# Side-chain replacements in a minibinder for L-fuculose-phosphate aldolase

The target was L-fuculose-phosphate aldolase from Actinomycetota.

Target sequence: MNYVPGDLRDQLAHVGYDVVQAGLVCGSGGNLSARIPDEDAIWITASGTWLDRLSRPSFVPVDITDGEVVAIGNMPPPRIEPTSELALHLALYRARPDVNAVVHLHPQTALLLDALGEHIRIVTTDHAFYLRRVSTVPFRLPGTTELAALTAAMAADGTDCLVLSQHGCVVMGDSVELAHKRARNLEEAATLTYRALAAGRLENLRDCPEAFLDRLAGSAAVTV

Starting binder: MISEKELDKELEFFKALFKHEYGEDKLNEISDELLRKQAGNYYYNGFIPEEEFLKKVEEDNKILADFFKDLFENGGKIFHDFYRKNYRR

Computed backbone of the complex, before any changes:
Amino acid sequence: MNYVPGDLRDQLAHVGYDVVQAGLVCGSGGNLSARIPDEDAIWITASGTWLDRLSRPSFVPVDITDGEVVAIGNMPPPRIEPTSELALHLALYRARPDVNAVVHLHPQTALLLDALGEHIRIVTTDHAFYLRRVSTVPFRLPGTTELAALTAAMAADGTDCLVLSQHGCVVMGDSVELAHKRARNLEEAATLTYRALAAGRLENLRDCPEAFLDRLAGSAAVTV
Amino acid sequence: MISEKELDKELEFFKALFKHEYGEDKLNEISDELLRKQAGNYYYNGFIPEEEFLKKVEEDNKILADFFKDLFENGGKIFHDFYRKNYRR
């Protein structure tokens, strides 16, 4: 397995830099988290962070079960507060024991398609491999337990990529690297879909070939 | 406290990242014992003020203190550039 190495907080800092450079979020929008190995806890971005300026102090350790900020080893709990969207992250980790990273961003093309009532199409083999399917969560107020619960309910079937109507997108993976690749592929698929729509050719857009979808279903050896 | 297995991985990563930023000659000026000590301390740096951490590291080695200062100020970019050079996927 070819992992991006290093501490999870360093991996998330790398993701944050990349996704801002790619235009998937601006300002202090978006938030990132990762499950701490062998712990019932996550590292999550602090309130008000800018994703292209993350470092290890930007992350708060939070218990998944009770949502409390925790101490690591003999060190006291940090004095910083987690993102206002903590409930969304916790609900996903609780519903998905297989998930080790959650990435929440504001990709413009994905959100534009949602606002137009269109769905992101899965066209290329890379998009099929990383996204598999994309579900839309009906609008709920950001930062609420209602949004978190509905999103987690919709992710419970194994869906890893969700559009949060009128708000943003959330993607998840069993590693920071996979969630990162999913975030990038989500907006790229949205961009392909929108270009077809803008050209008046959406009805002509062909889905990813069935032969490749069959290979994905039949093989654990397909890697990126 | 960080496990010995996790500290071994952290140390391996720190050496690679330090070498990327400062070169092997500078890495060789720092003992493995000191690198291991400061990798362990850096694991917890989100729980103490950055200036306090850097001052403590500087008492042991100024080049290491400069390295951690770079990580605090530009970590995401440094990790991004490092990963792109060493991991092309």
């Amino acid at each position: 397995m070819n992992y991006v190495p290093g501490d999870l907080r360093d991996q998330l800092a790398h993701v944050g830099y990349d996704v801002v450079q790619a235009g998937l979020v601006c300002g202090s929008g978006g938030n990132l988290s990762a499950r701490i190995p062998d712990e019932d806890a996550i590292w999550i971005t602090a309130s008000g962070t800018w994703l292209d300026r993350l470092s290890r102090p930007s992350f708060v350790p939070v218990d998944i079960t009770d949502g409390e900020v925790v101490a690591i080893g003999n060190m006291p709990p940090p004095r910083i507060e987690p993102t206002s969207e903590l409930a969304l992250h916790l609900a996903l980790y609780r519903a998905r024991p297989d998930v080790n990273a959650v990435v929440h961003l504001h990709p413009q093309t994905a959100l534009l398609l949602d606002a137009l009532g269109e769905h992101i199409r899965i066209v290329t083999t890379d998009h099929a491999f990383y996204l598999r399917r994309v579900s839309t969560v009906p609008f709920r107020l950001p930062g609420t337990t209602e949004l978190a619960a509905l999103t987690a309910a919709m992710a419970a079937d194994g869906t890893d990529c969700l559009v949060l109507s009128q708000h943003g997108c959330v993607v998840m993976g069993d590693s920071v690297e996979l969630a990162h690749k999913r975030a990038r592929n989500l907006e790229e698929a949205a961009t392909l879909t929108y270009r077809a729509l803008a050209a008046g050719r959406l009805e002509n857009l062909r889905d990813c070939p069935e032969a490749f979808l069959d290979r994905l279903a039949g093989s654990a050896a397909v890697t990126v | 406290m960080i496990s010995e297995k996790e500290l071994d991985k952290e140390l391996e990563f720190f050496k690679a990242l330090f070498k990327h930023e400062y070169g092997e000659d500078k890495l060789n000026e720092i003992s493995d014992e000191l690198l291991r000590k400061q990798a362990g301390n850096y694991y917890y740096n989100g729980f103490i003020p950055e200036e306090e951490f850097l001052k403590k590291v500087e008492e042991d080695n100024k080049i290491l203190a400069d390295f951690f200062k770079d990580l605090f100020e530009n970590g995401g970019k440094i990790f991004h550039d490092f990963y792109r050079k060493n991991y092309r996927r």

All structures and binding effects here were computed, and none was measured.

## Helix 5 and the loop around binder position 47

The first design made the replacement G76I in helix 5, where the glycine had only grazed target A13, H14, Y17 and L54. Once it was introduced, the binder became a far weaker one in the prediction. No reliable bound structure emerged. The helix probably lay too close to the target here to admit a branched side chain, and the glycine stayed.

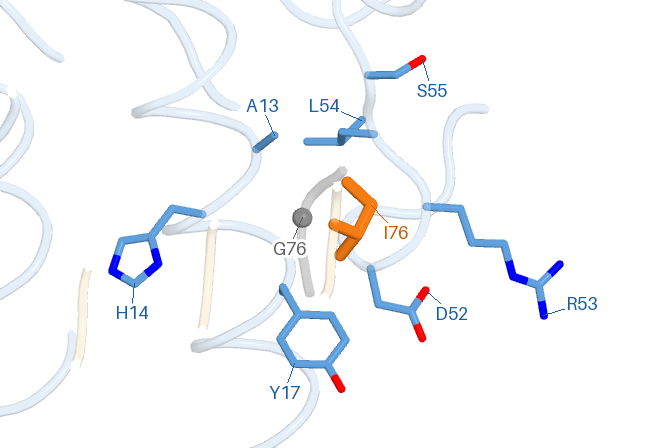
Binder G76I near target A13, H14, Y17 and L54, with the old residue gray, the new one orange and the target's residues blue. Throughout, dashed lines are the polar contacts of just the one model drawn; the text counts only contacts that most of the models share.

The next design combined Y42W, F47M and G76T. Binder Y42 had rested on target R56, and F47 on target I72, M75, P76, P77 and P78. With these introduced, predicted affinity fell sharply, and all were dropped. The binder again could not be placed with confidence. Threonine branches like isoleucine, making position 76 a suspect, though its effect was not isolated.

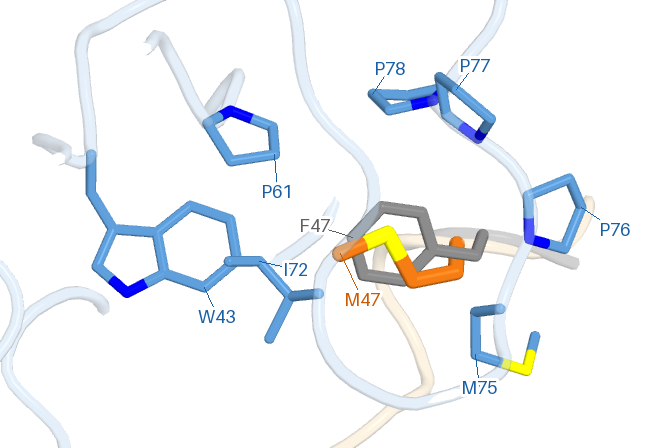
Binder F47M beside target W43, P61, I72, M75 and P78.

F47L and G76S revisited two of those sites, joined by R89E at a position without lasting target contact. Edited this way, the binder was expected to bind less strongly, so the start remained the best design so far. S76 hydrogen-bonded to the backbone of target A13 and L54, while L47 touched only target W43 and I72. Binder Y83 and Y87 lost their packing on target P5. Even serine may have displaced the helix, although the smaller leucine could share the blame.

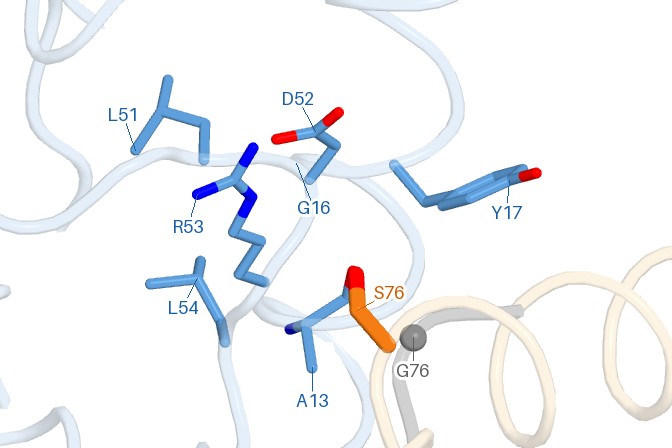
Binder G76S among target A13, Y17, D52, R53 and L54.

F79L replaced a helix 5 ring that lay against target D10, A13 and H14. It was worth a look, because it improved predicted binding, and it was carried forward. The leucine touched only target D10. Since fewer contacts did better, the ring may have been too bulky for this closely fitting face.

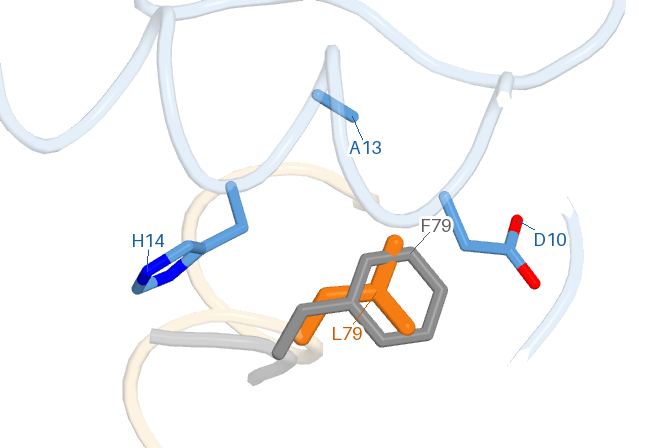
Binder F79L with target D10, A13 and H14.

F47Y, P49D and E50F came together. F47 sat among target W43, P61, I72, M75, P77 and P78, while P49 brushed target R79 and E50 leaned on target P57. Once they were introduced, the modelled binder became weaker, and the set was discarded. Y47 retained only target W43, M75 and P78, and neither D49 nor F50 found a steady partner. A hydroxyl in that greasy patch was one plausible cost.

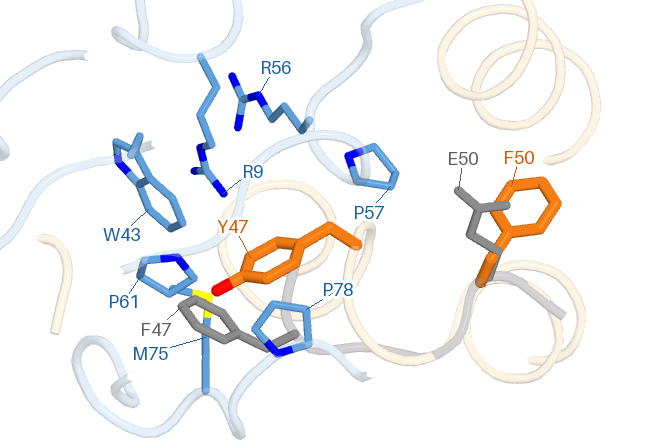
Binder F47Y and E50F with target W43, P57, M75 and P78, the old binder laid onto the new pose.

F72Y added a hydroxyl to a helix 5 ring resting on target P57. With it introduced, computed affinity held about steady, and the best design so far kept F72. The tyrosine still lay on that proline, suggesting that either ring could serve. Elsewhere, binder N45 gained contact with target R56 and E50 left target P57.

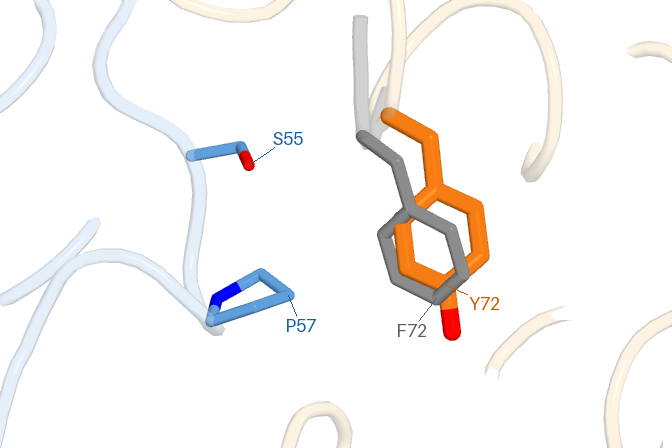
Binder F72Y beside target S55 and P57.

## The binder's ends and the surface around target R56 and P57

R88Y changed a tail residue that had no persistent target contact. Given this replacement, the binder was predicted to bind more strongly, and Y88 joined L79 in the best design so far. The tyrosine packed against target H14 and hydrogen-bonded to it, while binder Y83 gained contact with target Q11. An idle position had apparently become an extension of the interface.

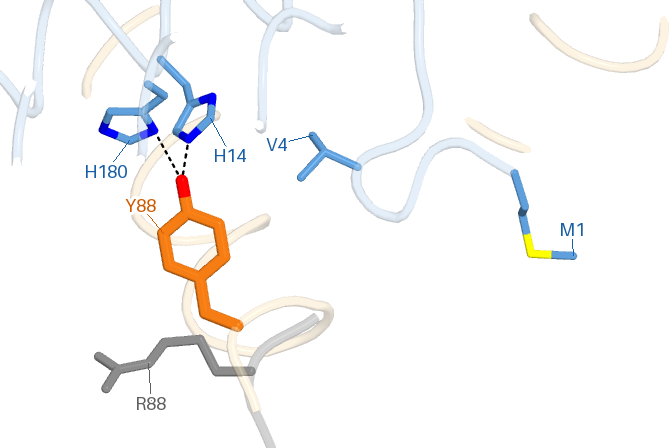
Binder R88Y with target M1, V4, H14 and H180.

E10V removed a helix 1 glutamate that formed a salt bridge with target R56 but also sat near the like-charged target D7. It was notable for impairing predicted binding and was not kept. Valine made no steady contact, and packing on target G6, Q11 and M75 was lost elsewhere. Giving up the salt bridge with no substitute contact probably outweighed any relief from repulsion.

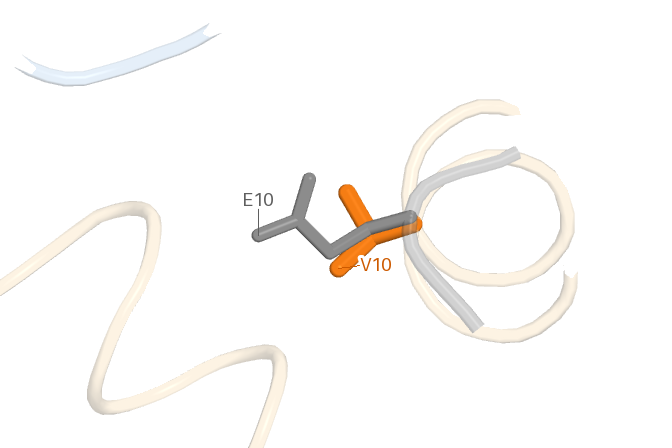
Binder E10V, with the old binder laid onto the new pose and no target residue close enough to draw.

M1S, Y44L and K77V followed. Binder M1 had touched target N74, Y44 target I72 and M75, and K77 target Y17. Once these were in, the binder was predicted to be much weaker, and none was retained. S1 lost its contact and L44 merely skimmed target M75, whereas V77 still reached target Y17. Lost aromatic packing at position 44 was a reasonable explanation, but an unproven one.

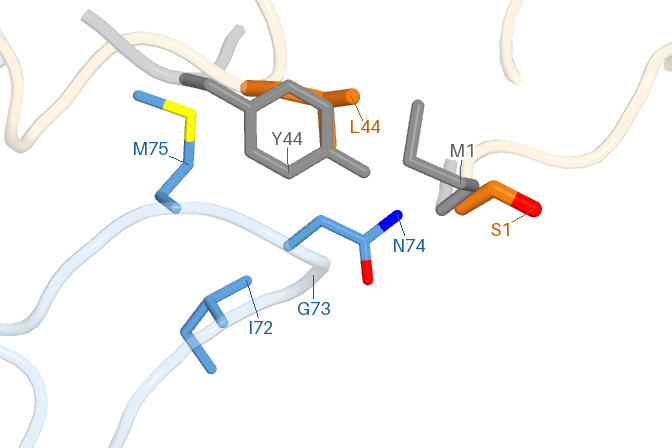
Binder Y44L and M1S near target I72, G73, N74 and M75.

Another design carried N45L, E50Y and F72Y. Binder N45 and F72 both met target P57, while E50 by now had no stable partner. With the three introduced, predicted affinity rose, and all entered the best design so far. L45 and Y72 lay against target P57, Y72 made a backbone hydrogen bond to target S55, and Y50 stayed free. Binder Y88 also reached target V4. Leucine may have suited the nonpolar proline ring better than asparagine, especially as F72Y alone had been neutral, but no single replacement could be credited.

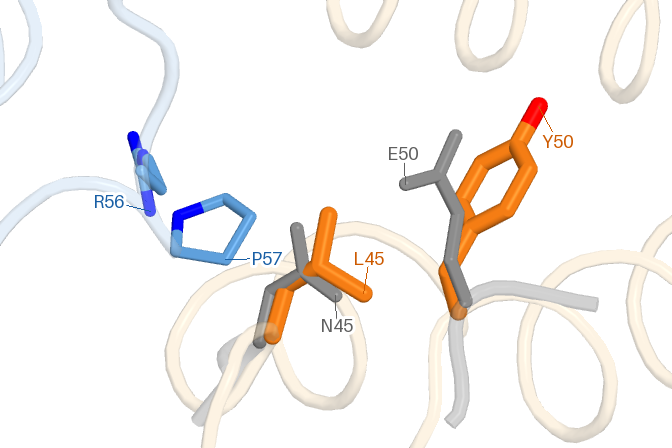
Binder N45L and E50Y with target R56 and P57.

## Aromatic contacts with the target's loops

F13N replaced a helix 1 ring lying over target P5 and G6. So edited, the binder was expected to bind about as strongly, and F13 stayed. Asparagine hardly reached either residue, and binder Y88 lost target V4, so this packing seemed to contribute little.

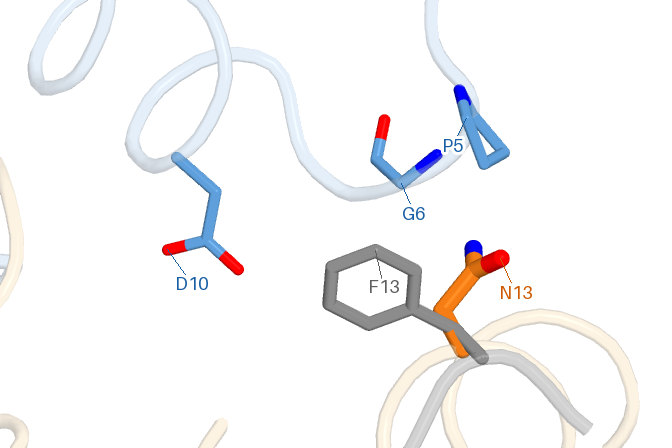
Binder F13N near target P5, G6 and D10.

Y87F took the hydroxyl off a helix 5 residue that also touched target P5. It was informative because it hardly moved predicted binding, and Y87 was retained. Phenylalanine made the same contact, which suggested that the hydroxyl was dispensable.

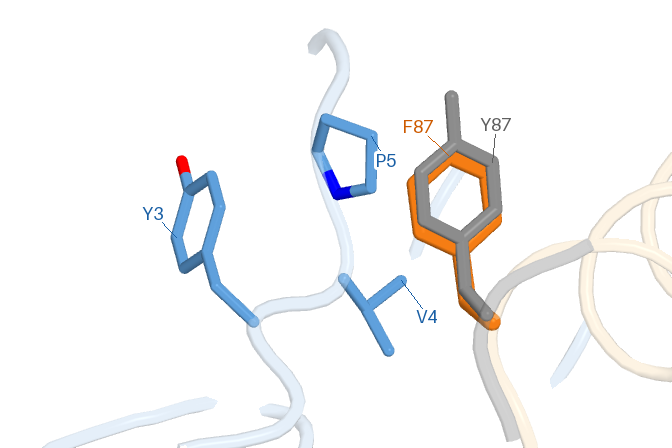
Binder Y87F beside target Y3, V4 and P5.

F47Y was then made alone, where the phenylalanine nestled among target W43, P61, I72, M75 and P78. Once it was introduced, the binder became weaker in the model, so F47 remained. The tyrosine lost target W43 and picked up target P76 and P77. This hydrophobic patch likely accommodated a polar hydroxyl poorly, consistent with the earlier design containing Y47.

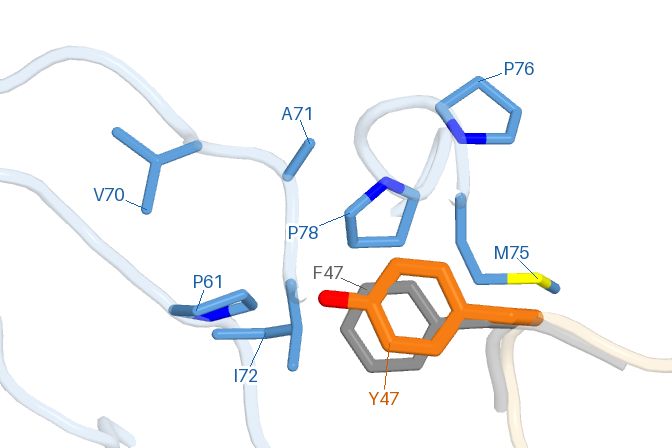
Binder F47Y among target P61, I72, M75, P76 and P78.

## Helices 1 and 3 and the edges of the interface

E10Y again replaced the glutamate paired with target R56 and close to target D7. With it introduced, predicted affinity was essentially level, and E10 was kept. Tyrosine packed against target D7, binder Y42 gained hydrogen bonds to target D10 and R56, and L45 left target P57. The new contacts may have offset the missing salt bridge in a way valine could not.

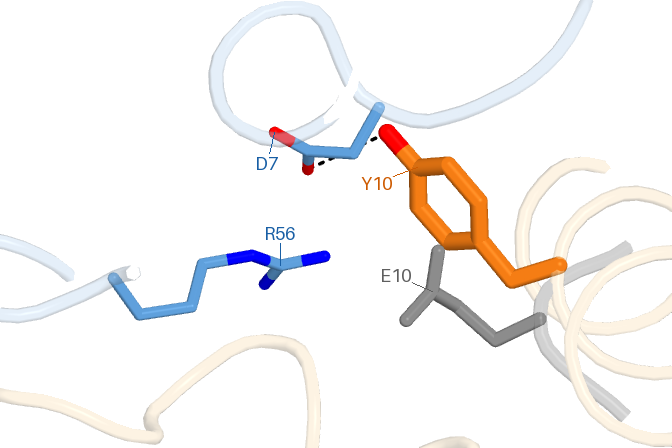
Binder E10Y with target D7 and R56.

M1G, Y42G and L45K were combined next. Binder M1 had lightly touched target G73 and N74, Y42 had lain along target R56, and L45 against target P57. After these replacements, the binder was predicted to bind less strongly, and they were set aside. Neither G42 nor K45 held a contact, and binder Y72 lost its bond to target S55. Uncovering target R56 and P57 was a likely cost, and glycine may also have loosened helix 3.

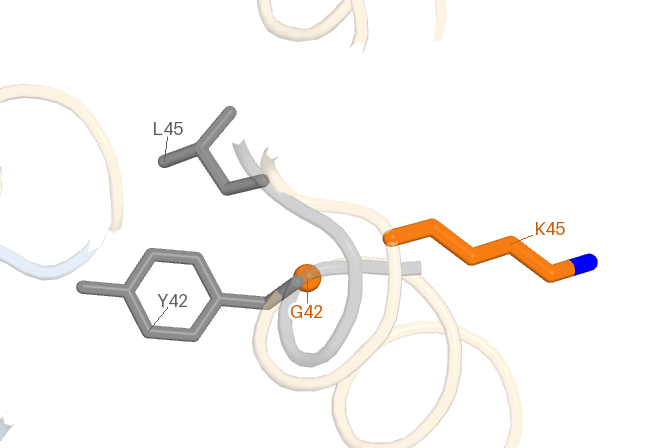
Binder L45K and Y42G, with the old binder laid onto the new pose and no target residue near enough to show.

M1Q changed only the binder's first residue, with its faint contact to target G73 and N74. It deserved a look for leaving computed binding about where it was, and M1 stayed. Glutamine hydrogen-bonded to target N74, and binder Y42 gained bonds to target D10 and R56. Such bonds may have done little more than replace bonds to water.

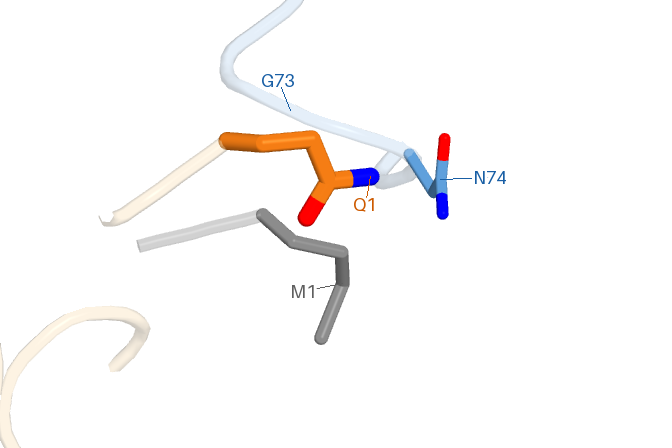
Binder M1Q beside target G73 and N74.

E10N, Y83G and Y88N altered the salt-bridging glutamate and two tyrosines. Y83 had covered target V4, P5 and H14 and bonded to the P5 backbone, while Y88 had covered target Y3, V4 and H14 and bonded to H14. Once these were introduced, the binder became a weaker one by prediction, and none was carried on. N10 hydrogen-bonded to target R56, but G83 and N88 had no lasting contacts. Losing both rings probably mattered, though their shares could not be separated.

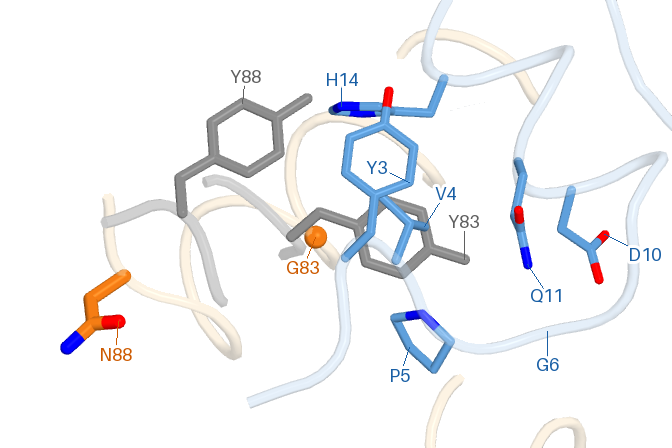
Binder Y83G and Y88N with target Y3, V4, P5 and H14.

Y42E put an acid in place of the helix 3 ring resting on target R56. With it introduced, predicted affinity fell steeply, and Y42 was kept. Glutamate still packed on that arginine, binder L45 gained a backbone hydrogen bond to target R9, and Y88 lost target V4. These contacts did not explain so large a drop, though repulsion from nearby target D10 was a possibility.

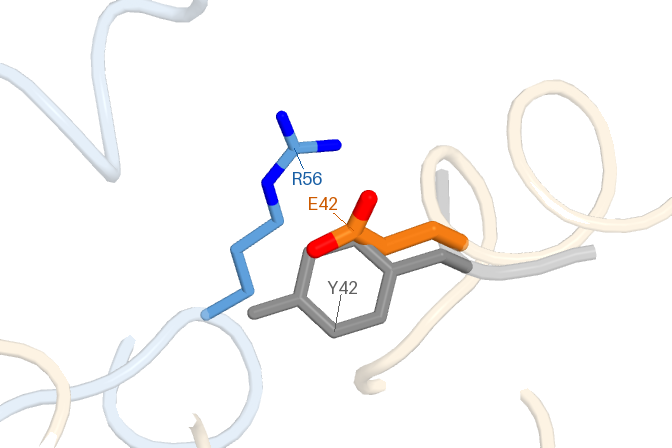
Binder Y42E beside target R56.

## The interface as a whole

The best design overall carried N45L, E50Y, F72Y, F79L and R88Y. It was predicted to bind far better than the start, with a confidently modelled interface.

Final binder: MISEKELDKELEFFKALFKHEYGEDKLNEISDELLRKQAGNYYYLGFIPYEEFLKKVEEDNKILADFFKDLYENGGKILHDFYRKNYYR

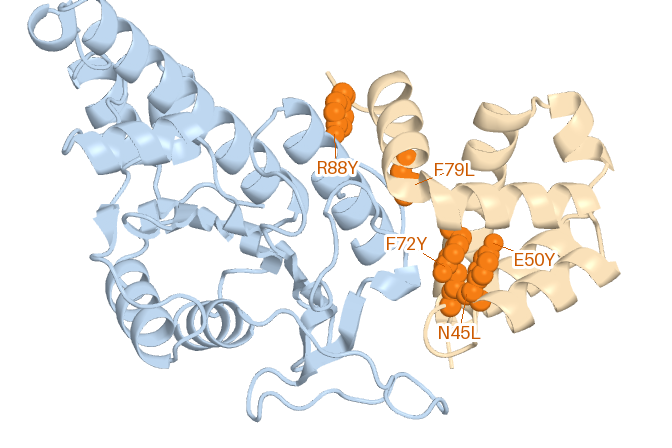
The whole final complex, with the target pale blue, the binder pale orange and side chains that differ from the start as orange spheres.

The predictions favored a close fit of helix 5 against the target helix bearing D10, A13, H14 and Y17, with glycine at binder position 76 and leucine over phenylalanine at 79. They favored phenylalanine at 47 for the hydrophobic patch around target W43 and M75, tyrosine at 42 against target R56, and tyrosine at 88 against target H14. Binder Y44, L45 and Y83 also appeared useful, on evidence from combined replacements only. Position 10 did best with a side chain that reached the target, either glutamate or tyrosine.

The predictions argued against branched side chains at binder position 76, a hydroxyl on the ring at 47, glutamate at 42 and valine at 10. Positions 1, 13, 72 and 87 tolerated the single replacements tried, and extra hydrogen bonds alone were no guarantee of better predicted binding.